# A nanobody against a DksA C4-type domain-containing protein

The surface that the nanobody covered on this DksA C4-type domain-containing protein was mostly helical. It comprised a cluster of tryptophans, an acidic helix face, and a neighbouring loop with a glutamate and a leucine side by side.

Target sequence: MSEPGILLTARALVLHDLAARGFDDAVTVSALEDAVAERQWWLDQWPDGAEHIAGLVAQDMQDRLTDSGVRWPRCTACDDLNDHELRIEPELGPDPHWVCERAGISVSRLGQLT

Starting nanobody: QVQLVESGGGMVQPGGSLRLSCAASGFTFSSYAMSWVRRAPGKGPEWVSTIGPDGSHTSYADSVKGRFTISRDNAKNTLYLQMNSLKPEDTALYYCTAARRPSGDRVYPRSTYWGQGTQVTVSS

Backbone model:
């Protein structure tokens, strides 16, 4: 897959999961574009890191949304009284998944959040 | 606009010392864990050291423990790396990076913001 295709795919997967939880407003989409642009630069520096891109973009968006006071994606898979977010696993590698650490379960693949 | 700008690199003989600085702007510096990551020619990124948002909870790669010291000054939005007893294998481009959530992976550090790097060359 070419470099543009890798970043386009990562963008599509993360945008799907943002929209699945109602975060598809213009500000969020602009932040996603910024995250993708930074990962294009990153990939140019480390081409062998291409398999990490989708998971990294997802995690970049989690950090950016936290800066805006937004927790994404909120876990709906367990009975924990405290609101918390899912984690990407593996943090680096192919085939990232959303995981609830508190329940020890894999919720879905990145791009397939409901 | 987020910026991380490294400085303080240069050429030094084995056994020498350098102090790297990283000036940060465009984000709440005190909310981010900060790391130094280096890249030797022809290699992927290598995590060097991390310091927590408040300046506590420092950690180091085994290859630099006892020789390198990470610190930060949140009033000046600046990250530092004091490098002592430098070896030729420390030769690399050193990046300043920021993450809100600490990464567990020490091969490809997950950081949201990256600087452009400052070159450190250790040779006779």
């Amino acid at each position: 897959m070419s470099e543009p295709g890798i970043l386009l795919t990562a963008r599509a997967l993360v945008l799907h999961d943002l929209a699945a939880r109602g975060f598809d407003d213009a500000v969020t989409v602009s932040a996603l574009e910024d995250a993708v642009a930074e990962r294009q630069w990153w990939l140019d520096q480390w081409p062998d890191g291409a398999e990490h891109i989708a998971g990294l973009v997802a995690q970049d968006m989690q950090d950016r949304l936290t800066d805006s006071g937004v927790r994404w994606p909120r876990c709906t898979a367990c009975d924990d009284l405290n609101d918390h977010e899912l984690r990407i696993e593996p943090e680096l590698g192919p085939d990232p998944h959303w995981v609830c650490e508190r329940a020890g379960i894999s919720v879905s693949r990145l791009g397939q959040l409901t | 606009q987020v910026q991380l700008v490294e400085s303080g690199g240069g050429m030094v003989q084995p056994g020498g010392s350098l102090r790297l600085s990283c000036a940060a702007s465009g984000f709440t510096f005190s909310s981010y864990a900060m790391s130094w990551v280096r890249r030797a020619p022809g290699k992927g990124p290598e995590w060097v050291s991390t310091i927590g948002p408040d300046g506590s909870h420092t950690s180091y790669a085994d290859s630099v423990k006892g020789r390198f010291t990470i610190s930060r000054d949140n009033a000046k939005n600046t990250l530092y790396l004091q490098m002592n007893s430098l070896k030729p294998e420390d030769t690399a481009l050193y990046y300043c990076t920021a993450a809100r959530r600490p990464s567990g992976d020490r091969v490809y550090p997950r950081s949201t913001y990256w600087g452009q790097g400052t070159q450190v060359t250790v040779s006779s």

Numbering is sequential along each chain, rather than by an antibody scheme. At the outset, the binder's framework lay over target Trp41, Trp42 and Trp46, while CDR3 reached from target Asp63 and Asp67 across to Glu91 and Leu92. All structures and binding changes here were predicted by a model, not measured.

## 1. R101Y, D105Y, R106F, Y108N

The variant combining R101Y, D105Y, R106F and Y108N came out far behind the starting design in the prediction. Binder Arg101 had formed salt bridges with target Asp63 and Glu85, and binder Tyr108 had rested against target Leu92, while the other two positions made little or no contact. The variant could not be placed reliably, and the start remained the parent sequence.

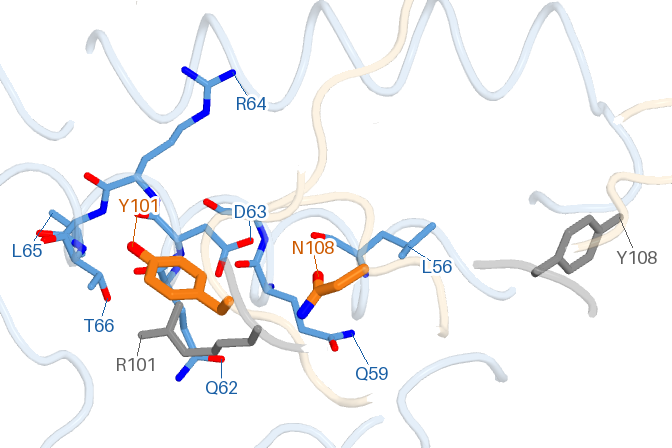
R101Y and Y108N are overlaid on the parent's pose near target Gln62, Asp63 and Thr66, with old side chains gray, new ones orange and target residues blue. Throughout, dashed lines are the polar contacts of just the one model drawn; some don't hold up in repeat predictions, and the text doesn't count them.

## 2. R101L

On its own, R101L was predicted to be severely damaging. Besides its salt bridges, the arginine had hydrogen-bonded to target Thr66 and the Gln62 backbone. A leucine side chain can make neither kind of interaction, which probably explains why no convincing complex emerged in this background.

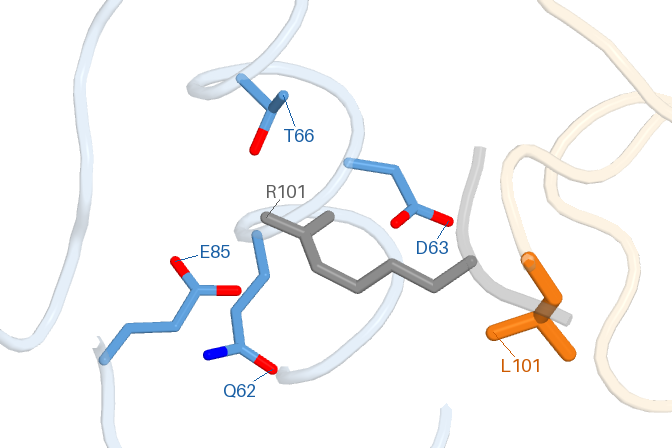
R101L is shown with target Gln62, Asp63, Thr66 and Glu85.

## 3. R106L

R106L was predicted to strengthen binding, and this variant became the parent sequence. The arginine had found no steady partner, whereas the leucine settled against target Leu92, and binder Arg110 gained a salt bridge to target Glu91. A nonpolar neighbour plausibly suited the target's leucine better than a charged one.

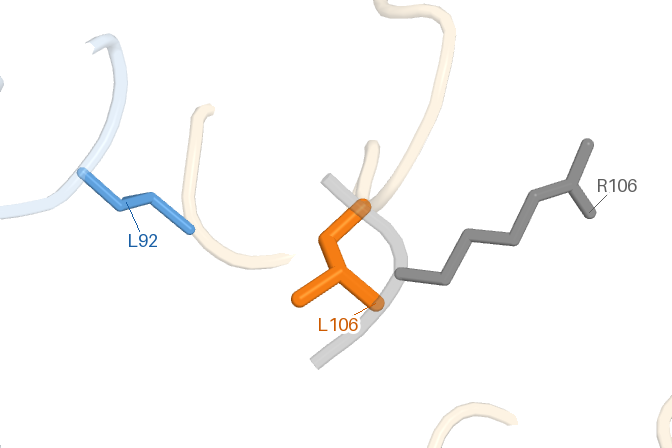
R106L is shown beside target Leu92.

## 4. L106I, P109I, R110H

Together, L106I, P109I and R110H were expected to hurt. Binder Ile109 added contacts with target Trp42 and Leu56, but Ile106 only grazed target Leu92. Histidine at 110, shorter and mostly neutral, lost the arginine's hydrogen bond to target Gln59 and its salt bridge to Glu91. Those losses may have outweighed the added packing.

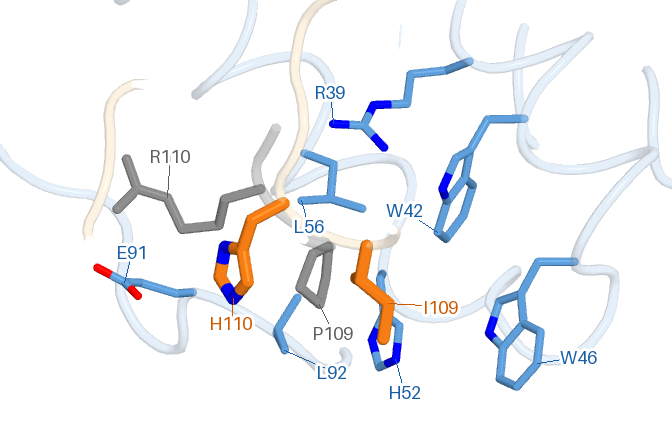
R110H and P109I appear with target Trp42, Leu56, Glu91 and Leu92.

## 5. R100D, R101L, P109D

The swaps R100D, R101L and P109D were predicted to weaken binding greatly, leaving no trustworthy pose. Binder Arg100 had paired with target Asp67, so an aspartate there would probably be repelled. The variant also removed the polar contacts of binder Arg101 and put a charge where Pro109 had met target Leu92, so the blame could not be apportioned.

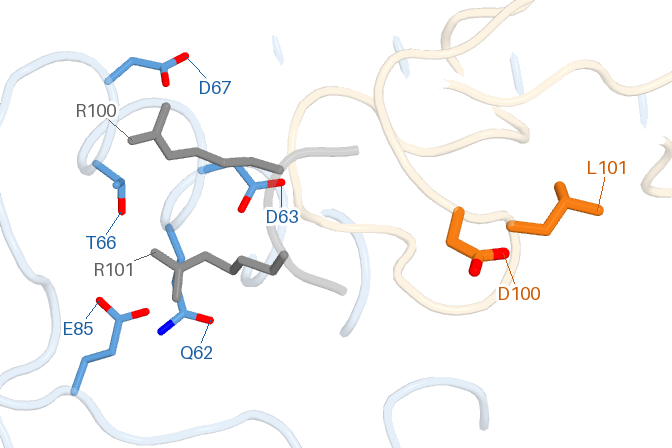
R101L and R100D are overlaid on the parent's pose near target Asp63, Thr66, Asp67 and Glu85.

## 6. R101Q, P109F, T112H

With R101Q, P109F and T112H, the variant fell far behind in the prediction and had no dependable placement. Binder Thr112 had fitted against target Asp60 and Asp63, hydrogen-bonding to the latter. Bulkier rings at 109 and 112 may have crowded the interface, and glutamine at 101 could not replace the salt bridges.

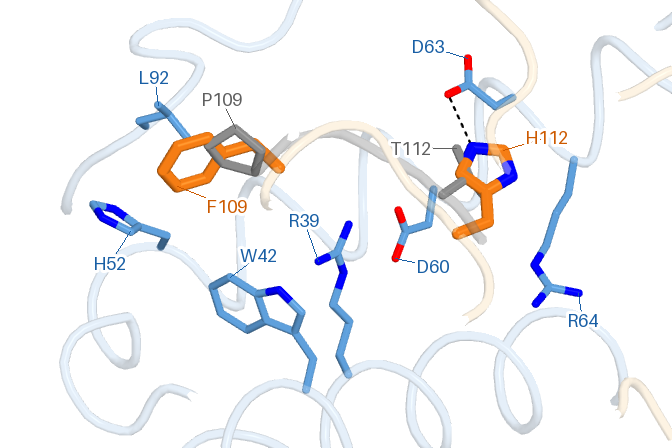
T112H and P109F are shown with target Trp42, Asp60, Asp63 and Leu92.

## 7. V107L, Y108F, P109L, S111A

The set V107L, Y108F, P109L and S111A came out ahead in the prediction, and all four swaps were carried forward. Binder Leu107 reached target Leu92, which valine had not, and Leu109 touched target Trp42 as well as Leu92. Binder Ala111 kept the backbone hydrogen bond to target Arg39, position 108 had no steady contact before or after, and Arg110 gained a salt bridge to target Asp63. Fuller hydrophobic coverage was a likely reason, although no swap was isolated.

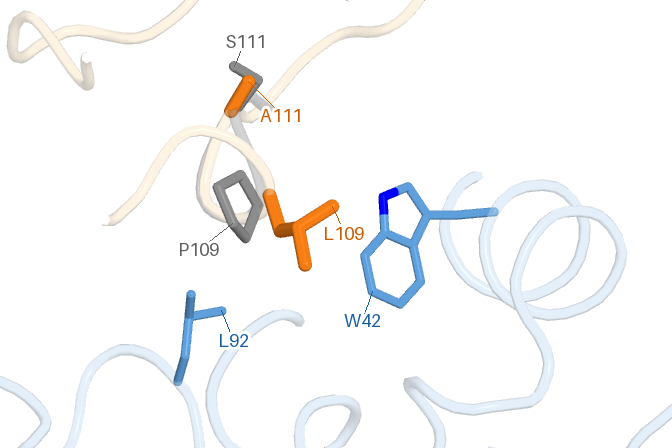
P109L and S111A are drawn with target Trp42 and Leu92.

## 8. Y32F, R101Y, L107I, Y113F

Combining Y32F, R101Y, L107I and Y113F was expected to hurt badly. Binder Tyr32 and Tyr113 had both hydrogen-bonded to target Asp67, and phenylalanine lacks their hydroxyl. Binder Leu107 had lain against target Leu92, while Arg101 by now sat near the like-charged target Arg87. The lost hydroxyls were reasonable suspects, but there was no reliable pose to check.

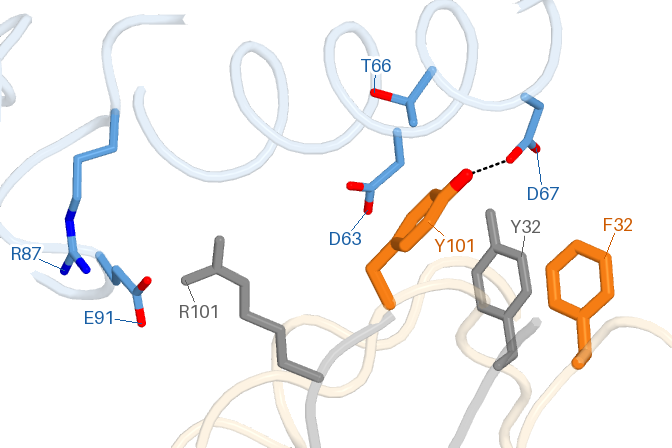
R101Y and Y32F appear with target Asp63, Asp67, Arg87 and Glu91.

## 9. P53S, L106Y, L107V, L109P

P53S, L106Y, L107V and L109P were jointly predicted to weaken binding. Neither Tyr106 nor Val107 of the binder held on to target Leu92, and position 53 stayed out of contact. Binder Pro109 still packed against the target, and Arg101 recovered its salt bridges to target Asp63 and Glu85. These apparently did not make up for the thinner cover on Leu92.

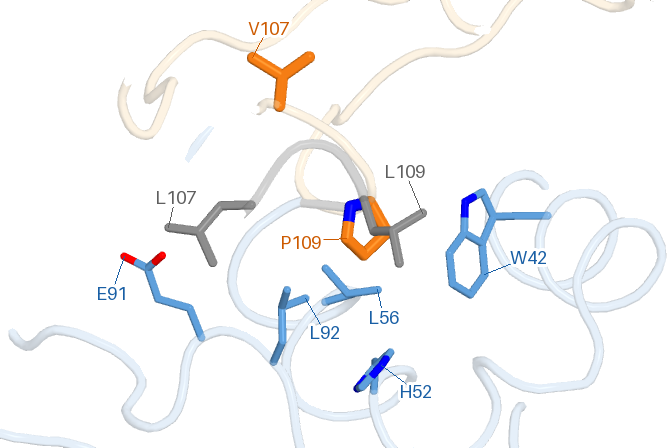
L109P and L107V are shown with target Trp42, Leu56 and Leu92.

## 10. F27L, L109Y, R110E, Y113W

The variant carrying F27L, L109Y, R110E and Y113W came out far behind in the prediction, without a credible pose. Binder Arg110 had engaged target Gln59 and Asp63, so glutamate would likely set acid against acid. The other swaps could also have contributed, by disturbing the packing of binder Leu109 against target Trp42, or the contacts of Tyr113 and, marginally, Phe27 with target Asp67.

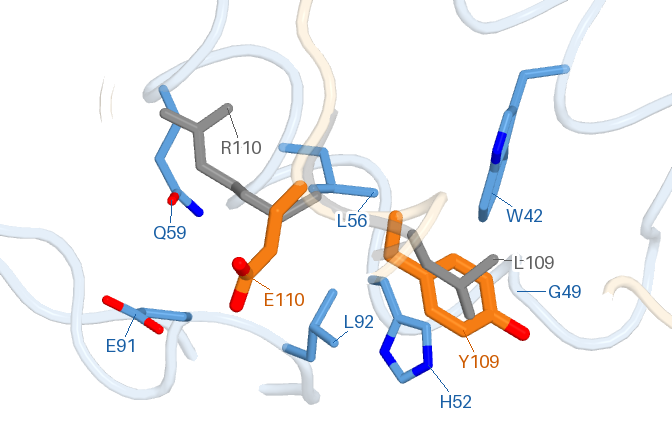
R110E and L109Y are drawn with target Trp42, Gln59, Glu91 and Leu92.

## 11. A99S, S103Y, D105E

A99S, S103Y and D105E were predicted to be advantageous as a group, and entered the parent sequence. Binder Tyr103 hydrogen-bonded to target Glu91, which the serine had no longer been reaching. Positions 99 and 105 lacked steady contacts before and after, so the tyrosine's length was the simplest explanation, though it was not tested alone.

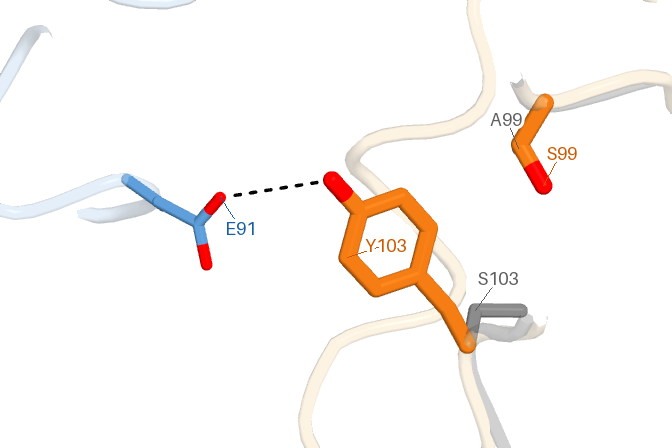
S103Y and A99S are shown with target Glu91.

## 12. Y113E

The single swap Y113E was predicted to be highly damaging, and the complex could no longer be modelled with confidence. In this parent the tyrosine only brushed target Glu38, Arg64 and Asp67, so lost contacts hardly explained the result. Repulsion from the nearby acids, or loss of the ring's support for CDR3, may have been responsible.

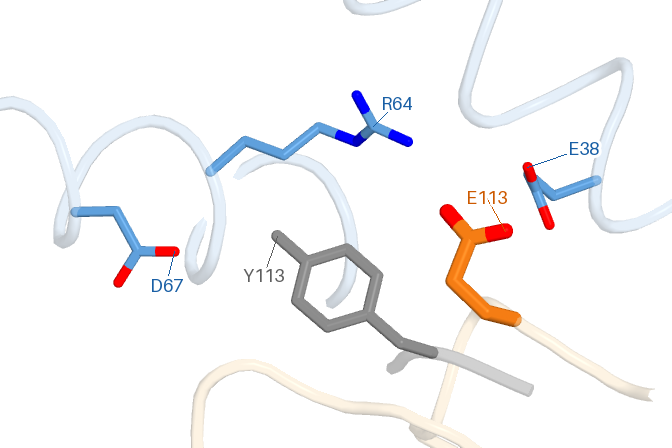
Y113E appears with target Glu38, Arg64 and Asp67.

## 13. R101E

R101E was predicted to be tolerated, about level with the parent sequence, which was retained. The arginine had been bridging to target Glu91 while lying close to target Arg87, and the glutamate made no steady contact. Losing an attraction and a repulsion together may have cancelled out. The contrast with R101L suggested that this arginine mattered less once its partners had changed.

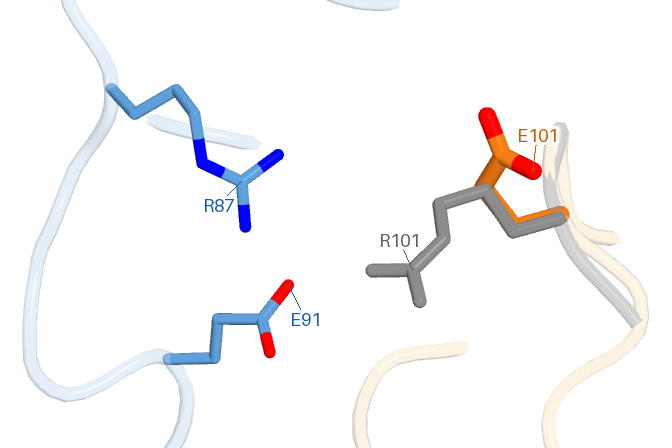
R101E is shown with target Arg87 and Glu91.

## 14. L106F

L106F left predicted binding essentially unchanged and was not kept. Leucine and phenylalanine alike only skimmed target Leu92. With binder Leu107 and Leu109 now covering that residue, position 106 probably had less to contribute.

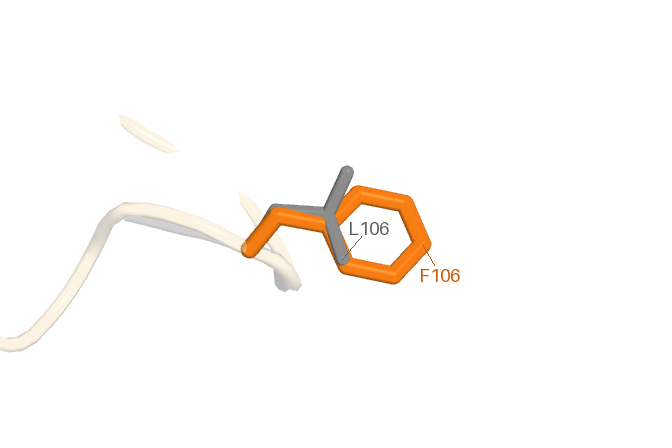
L106F is shown with no target residue close enough to draw.

## 15. S31N, G52S, G104S, E105Y

Taken together, S31N, G52S, G104S and E105Y were expected to hurt. None of these positions touched the target steadily before or after, so contacts gave no explanation. Replacing glycines may have restricted the shapes that the loops could adopt.

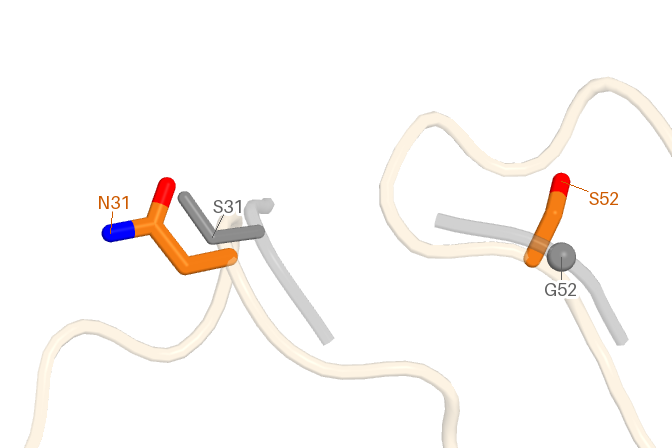
S31N and G52S are shown with no target residue within drawing range.

## 16. G52S, E105Y, F108A

G52S, E105Y and F108A put the variant far behind in the prediction. Again, none of these positions had a steady target contact, and binder Arg101 even regained bonds to target Gln62 and Asp63. Binder Phe108 may have braced CDR3 from within, but its swap was not isolated.

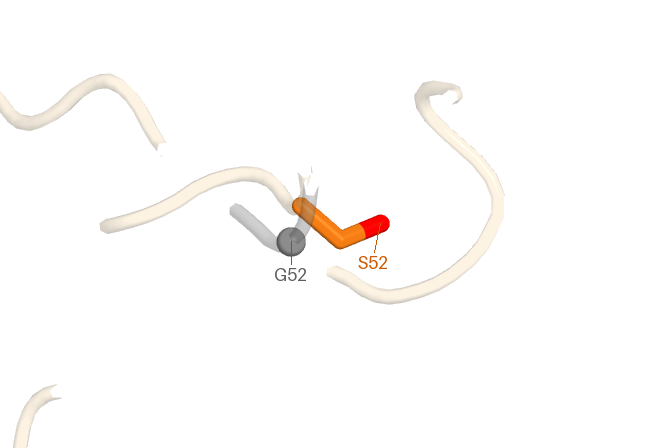
G52S is shown without any target residue near enough to include.

## The resulting design

The best design was variant 11, which came out far ahead of the start in the prediction, with a confidently modelled interface. It carried A99S, S103Y, D105E, R106L, V107L, Y108F, P109L and S111A.

Final nanobody: QVQLVESGGGMVQPGGSLRLSCAASGFTFSSYAMSWVRRAPGKGPEWVSTIGPDGSHTSYADSVKGRFTISRDNAKNTLYLQMNSLKPEDTALYYCTASRRPYGELLFLRATYWGQGTQVTVSS

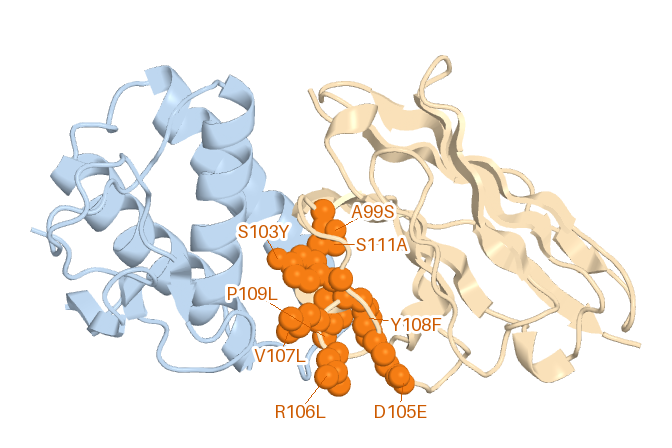
The whole final complex is shown with the target pale blue, the binder pale orange and the side chains that differ from the start as orange spheres.

## What this target wants from a binder

The predictions favored nonpolar cover for target Leu92 and Trp42, supplied by binder leucines at 107 and 109, with leucine or phenylalanine at 106. Framework Pro45, Tyr95 and Trp114 covered the target's tryptophans but were never varied. Target Arg39 was held by the CDR3 backbone, so alanine sufficed at 111.

Against the target's acids, the favored designs offered positive charges and hydrogen-bond donors: binder Arg100 and Tyr32 for Asp67, Arg110 and Thr112 for Asp63, and Tyr103 for Glu91. Binder Arg101 appeared important while it bridged target Asp63 and Glu85, but was replaceable later.

The predictions argued against an acid at binder position 113 and, from combined swaps only, against acids at 100, 109 and 110. Variants that lost binder Gly52 or the ring at 108 also fell behind, always alongside other swaps, so a residue without target contacts should not be assumed free to change.